# A nanobody against intraflagellar transport protein 25 homolog

Target sequence: MRKVDLCSSTEGTEVILATSSDEKHPPENIIDGNPETFWTTTGMFPQEFIICFHKHVKIEKLVIQSYLVRTLRIEKTTSKEPLDFEQWVEKDLVHTEGQLQNEEIMARDGYATFLRFIIVSAFDHFASVHSISAEGLTVSSLP

Starting nanobody, numbered sequentially like the target: DVQLVESGGGLVQPGGSLRLSCAASESISRFYVLAWYRQGPGEQRELVAVIYRGGRERYADSVKGRFTISRDNAKNMVYLLMSNLRPEDTAVYYCNRNAIKPWGQGTQVTVSS

Nothing here was tested at the bench: all structures and binding effects are computed predictions.

## CDR2 and CDR1

The first variant carries Arg53Leu and Gly54His in CDR2. Arg53 packs against the target's Glu81 and forms a salt bridge with it, while Gly54 only grazes that residue. The variant ranks far worse than the starting design, which remains the incumbent. No reliable binding pose emerges, so lost charge pairing and added bulk are only possible explanations.

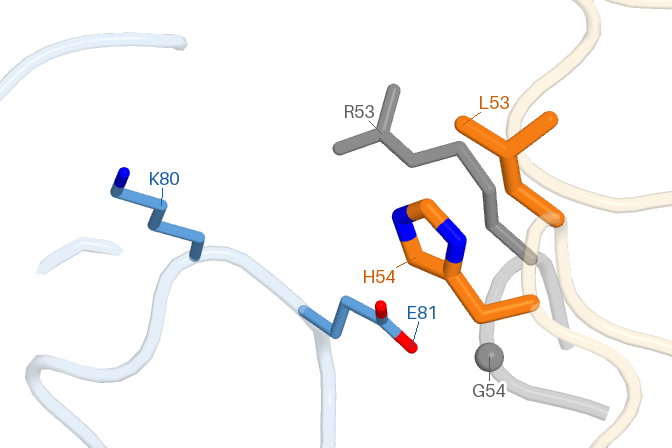
Arg53Leu and Gly54His near target Lys80 and Glu81, with old side chains gray, new ones orange and target residues blue. Here and below, any dashes link polar atoms that lie close in one sampled model; some don't hold up in repeat predictions, and the text doesn't count them.

Val33Thr changes a CDR1 residue resting on target Ile16, and Arg53Ile replaces the partner of Glu81. The pair is predicted to be harmful. Thr33 stays against Ile16 and hydrogen-bonds to its backbone. Ile53 still touches Glu81 but cannot pair with its charge, a loss that may outweigh the new bond.

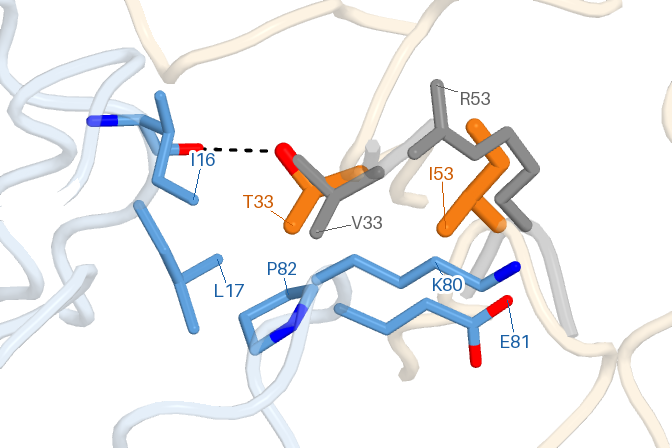
Val33Thr and Arg53Ile with target Ile16, Leu17 and Glu81.

## CDR3 and the neighboring loops

The next variant combines Val33Ile, Val50Phe, Arg97His and Ala99Arg. The two valines lie against target Ile16 and Leu17, respectively. In CDR3, Arg97 forms a salt bridge with Glu14, and Ala99 brushes Ala18, Ser21, Pro27 and Glu28. This combination ranks far worse and has no dependable pose. Three side chains grow, so crowding is plausible, but no single substitution can be blamed.

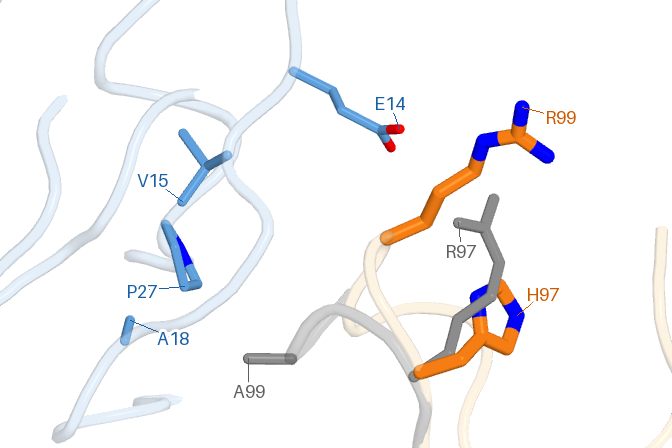
Ala99Arg and Arg97His, laid onto the earlier design's pose, with target Glu14, Val15, Ala18 and Pro27.

Asn98Leu replaces a side chain that hydrogen-bonds to target Glu14 and leans on Ile16, while Ala99Gly removes the lightly engaged methyl group next door. Together they are predicted to be very harmful. The pose is again uncertain, leaving no contacts to explain the result.

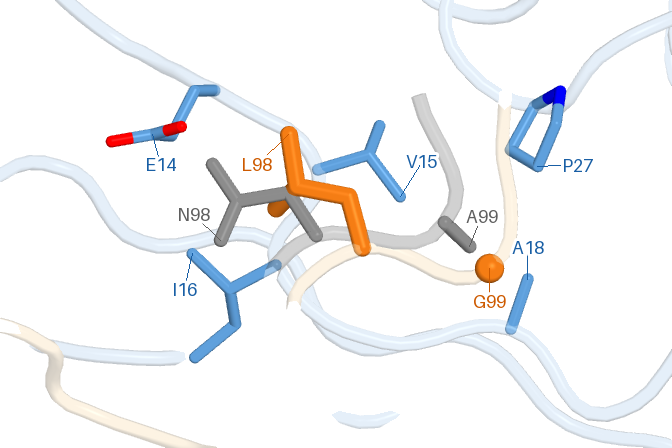
Asn98Leu and Ala99Gly near target Glu14, Ile16, Ala18 and Pro27.

Glu57Thr alters a CDR2 residue with no consistent target contact, and Ile100Asn alters one lying against target Glu28. The variant ranks better and becomes the incumbent. Asn100 keeps that packing and adds a hydrogen bond to Glu28. The binder's Ala99 gains a backbone hydrogen bond to Ser21, although Asn98 loses its bond to Glu14. An amide probably suits the acidic neighbor better than a hydrocarbon does. Thr57 makes no lasting contact, but removing a negative charge could also contribute.

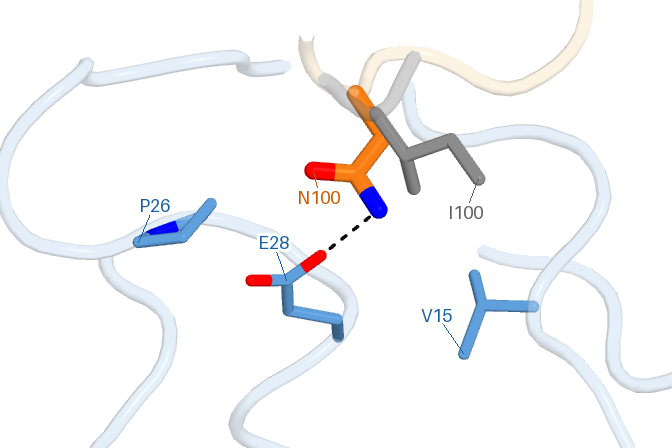
Ile100Asn with target Val15, Pro26 and Glu28.

Tyr32Trp enlarges the CDR1 ring that covers target Cys52, His54, Pro82 and Phe114. With it comes Ala99Val, at a residue now touching Ala18 and bonded to Ser21. The result ranks far worse. Trp32 contacts Lys80, Glu81 and Pro82 instead, and Val99 meets Val15, Leu17 and Pro27. Backbone hydrogen bonds appear elsewhere, but the Arg97 salt bridge and the Asn100 hydrogen bond disappear. The indole may fit the tyrosine's site poorly, and valine may displace CDR3.

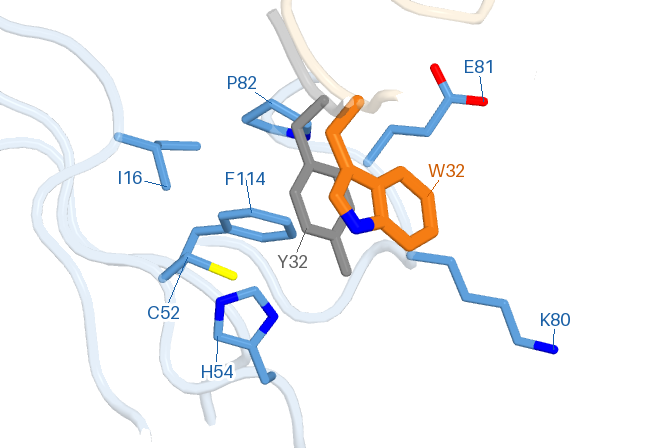
Tyr32Trp with target Cys52, His54, Lys80, Glu81, Pro82 and Phe114.

Arg58Val, Arg97Lys, Asn100Tyr and Lys101Arg come next. Arg58 pairs with target Glu48, close to the like-charged Arg116, and Arg97 pairs with Glu14. Asn100 bonds to Glu28, which Lys101 hardly reaches. The set is predicted to be harmful. Tyr100 lies against Glu14, Val15 and Glu28 and bonds to the Val15 backbone, and Arg101 gains a salt bridge to Glu28. However, Val58 and Lys97 disengage, and the binder's Arg56 loses a salt bridge to Asp84. The lost charge pairs plausibly outweigh the gains.

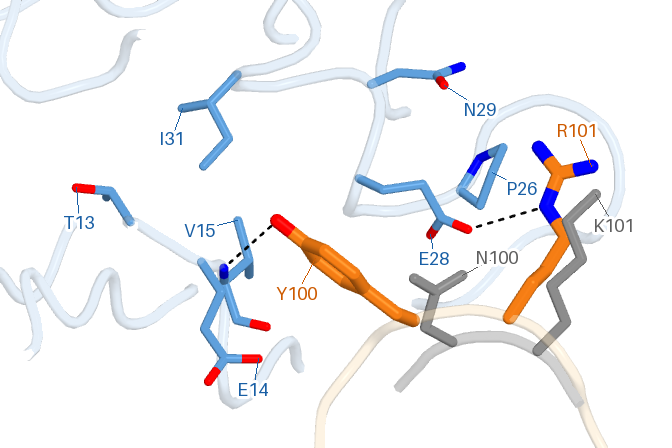
Asn100Tyr and Lys101Arg with target Glu14, Val15, Pro26 and Glu28.

Tyr32Gly, Tyr52Phe, Arg53Gly and Ala99Val span all three loops. Tyr32 covers the patch around target Phe114, Tyr52 rests on Pro82 and Leu83, Arg53 pairs with Glu81, and Ala99 meets Ala18 and Ser21. The variant ranks far below the incumbent. Phe52 preserves its packing, but Gly32 scarcely touches the target and Gly53 offers Glu81 only a backbone hydrogen bond. Val99 shifts to Ile16 and Pro27, while the CDR3 links to Glu14 and Glu28 vanish. Stripping away both a ring and a salt bridge is a likely cost.

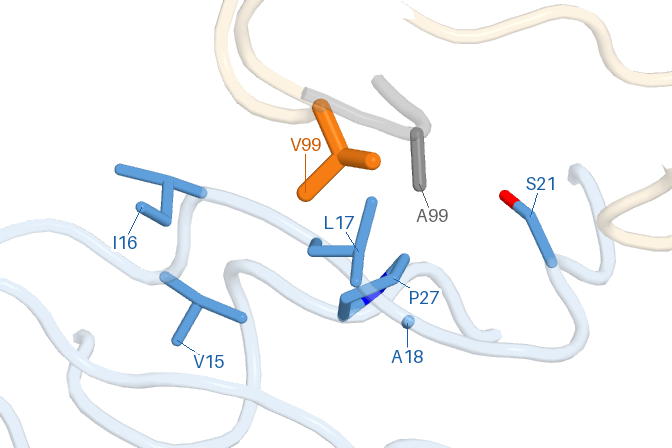
Ala99Val with target Ile16, Ala18, Ser21 and Pro27.

Arg97Tyr and Asn100Tyr put aromatic rings in place of the partners of target Glu14 and Glu28. This pair ranks worse. Neither tyrosine settles against the target, and Ala99 loses its hold on Ala18 and Ser21. New framework contacts with Ser21 apparently do not make up for the missing polar pairings.

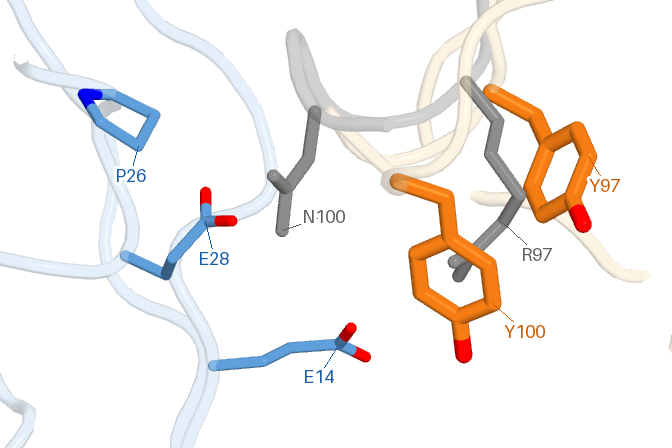
Asn100Tyr and Arg97Tyr with target Glu14, Pro26 and Glu28.

## Around the target's Glu14 to Ala18 strand and Pro82 loop

Tyr52Phe removes a hydroxyl from the ring on target Pro82 and Leu83, and Asn98Gly removes a side chain resting on Ile16. The combination is predicted to be helpful and is carried forward. Phe52 packs as tyrosine did. Gly98 makes a backbone-to-backbone hydrogen bond with Ala18, and framework Leu47 makes one with Thr19. Asn100 trades its Glu28 bond for the Val15 backbone, while Ala99 releases Ala18 and Ser21. Glycine may let the main chain approach the strand more closely, though its effect is not isolated.

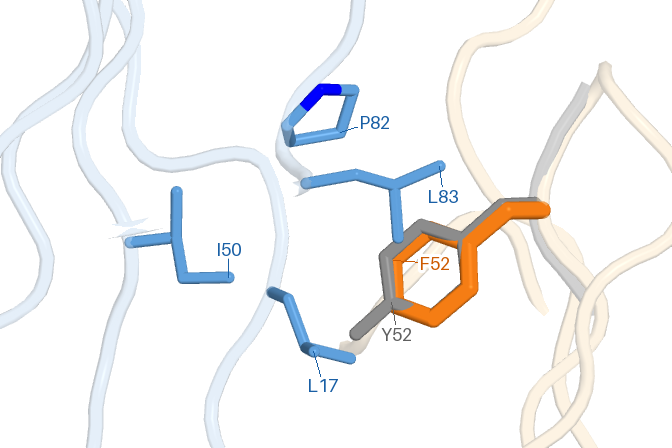
Tyr52Phe with target Leu17, Ile50, Pro82 and Leu83.

The following variant has Tyr32Lys, Val33Thr, Arg56Ala and Gly98Val. In the incumbent, Tyr32 covers its patch plus target Ile16, Val33 touches Leu17, Arg56 engages Leu83 and Asp84, and Gly98 bonds to Ala18. The prediction is that these changes are very harmful. Lys32 retains only His54, Thr33 returns to Ile16 with a hydrogen bond, and Ala56 keeps only Leu83. Val98 packs on Ile16 and Leu17 without the backbone bond, and Arg53 loses Glu81. Lysine probably covers the largely nonpolar patch poorly, and valine may hold CDR3 off the strand.

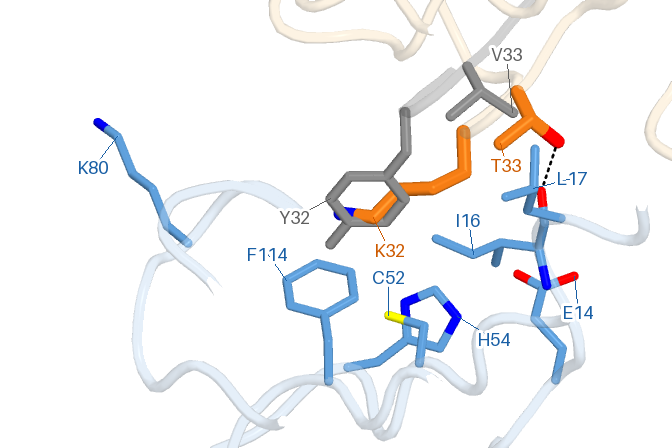
Tyr32Lys and Val33Thr with target Ile16, Leu17, Cys52, His54 and Phe114.

Val33Leu lengthens the side chain on target Leu17, while Arg56Ser shortens the one that lies on Leu83 and pairs with Asp84. The pair is predicted to be harmless, ranking about level with the incumbent, which stays. Leu33 keeps the Leu17 contact, Ser56 only skims Leu83, and Arg53 stops packing against Glu81. Either the Asp84 salt bridge matters little or leucine offsets its loss.

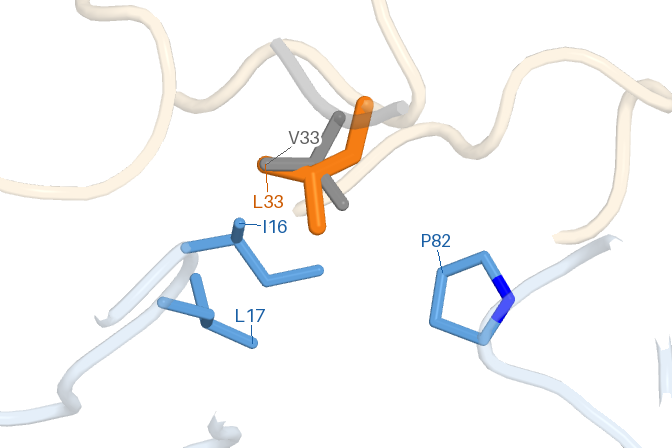
Val33Leu with target Ile16, Leu17 and Pro82.

Val33Trp and Asn100Tyr bring large rings to the positions touching target Leu17 and the Val15 backbone. The variant ranks far worse, with no trustworthy pose. Tryptophan may be too bulky beside the strand, although tyrosine at position 100 has also appeared only in variants that rank worse.

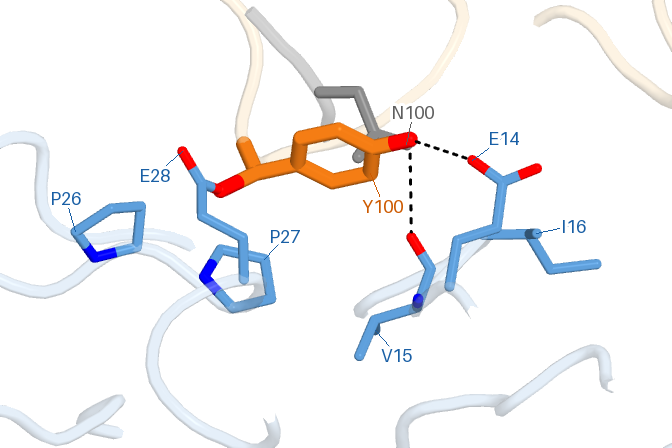
Asn100Tyr with target Glu14, Val15, Ile16 and Glu28.

Phe52Tyr, Arg53Val, Arg97Tyr and Asn100Gln are tried together. Phe52 rests on target Pro82 and Leu83, Arg53 pairs with Glu81, Arg97 now only brushes Glu14 and Ile16, and Asn100 bonds to Val15. Considerable harm is predicted. Without a credible pose the cause is unresolved, but the result matches the earlier variants lacking Arg53 or Arg97.

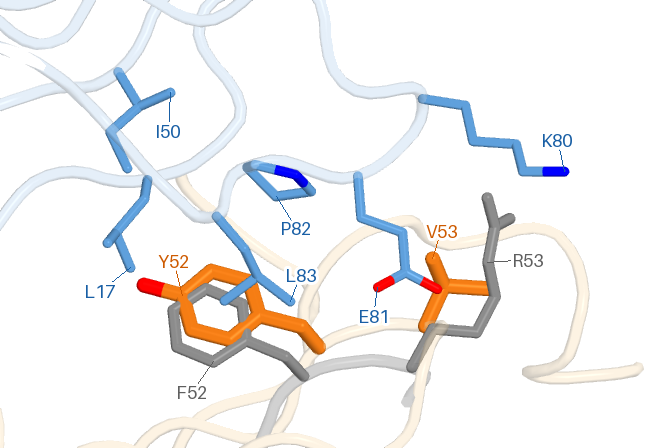
Phe52Tyr and Arg53Val with target Leu17, Glu81, Pro82 and Leu83.

Tyr32Phe, Val33Leu and Leu34Met alter CDR1, and Asn100Arg alters CDR3. Tyr32 covers the patch around target Phe114, Val33 touches Leu17, Leu34 has no regular target contact, and Asn100 bonds to Val15. The variant ranks better and takes over as incumbent. Phe32 and Leu33 preserve their predecessors' contacts, and Met34 stays off the target. Arg100 forms a salt bridge with Glu14 and lies along Ile16, while a few contacts lapse elsewhere, including framework Trp103 on Ser21. Restoring a charged partner for Glu14 is a plausible gain, but the substitutions share the credit.

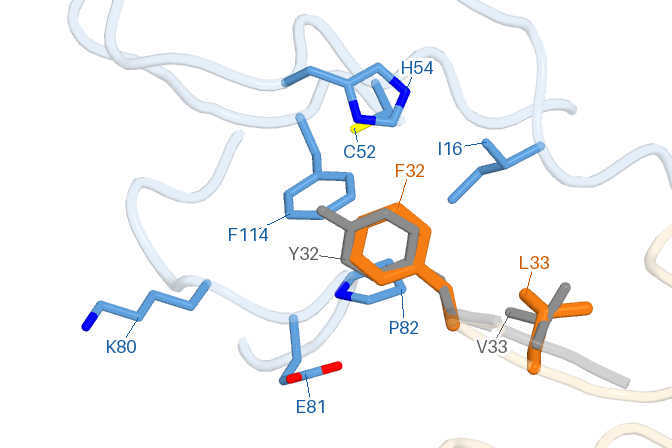
Tyr32Phe and Val33Leu with target Ile16, Cys52, His54, Pro82 and Phe114.

Arg97Lys replaces a residue that just grazes target Ile16, and Ala99Leu enlarges one resting on Pro27. This variant ranks worse. Lys97 makes no sustained contact, Leu99 touches both Ala18 and Pro27, and Arg53 packs against Glu81 again. These contacts do not readily explain the decline, which might reflect a change in the shape of CDR3.

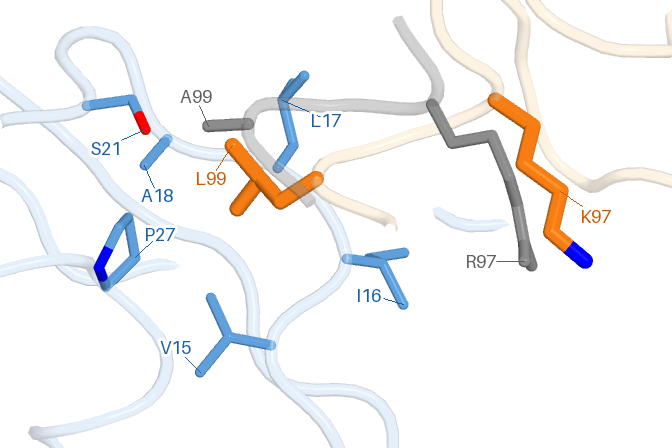
Ala99Leu and Arg97Lys with target Ile16, Ala18 and Pro27.

## The whole interface

The best design overall is the incumbent carrying Tyr32Phe, Val33Leu, Leu34Met, Tyr52Phe, Glu57Thr, Asn98Gly and Ile100Arg relative to the start. It ranks far better than the starting nanobody, and its interface is predicted with confidence.

Final sequence: DVQLVESGGGLVQPGGSLRLSCAASESISRFFLMAWYRQGPGEQRELVAVIFRGGRTRYADSVKGRFTISRDNAKNMVYLLMSNLRPEDTAVYYCNRGARKPWGQGTQVTVSS

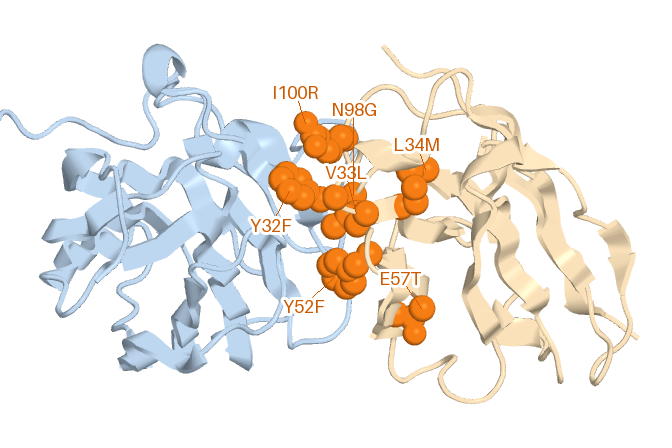
The final complex, with the target pale blue, the binder pale orange and side chains that differ from the start as orange spheres.

The predictions favor nonpolar packing and close backbone pairing, flanked by arginines, although no substitution was tested alone. Binder position 32 suits phenylalanine or tyrosine, covering target Ile16, Cys52, His54, Pro82 and Phe114. Position 52 takes the same rings against Pro82 and Leu83, and position 33 suits leucine or valine against Leu17. Gly98 and framework Tyr37, Arg45 and Leu47 hydrogen-bond to the target backbone between Ala18 and Ser21, with a small Ala99 beside Pro27.

Among the charges, the favored design pairs the binder's Arg53 with target Glu81, Arg58 with Glu48, and Arg100 with Glu14. Arg56 pairs with Asp84 but appears more replaceable. Arg97 is worth keeping despite its slight final contact, since every variant replacing it ranks worse.

The predictions also argue against uncharged residues at binder position 53, tryptophan, glycine or lysine at 32, tryptophan at 33, branched nonpolar side chains at 98, any tested replacement of Ala99, and tyrosine at 100.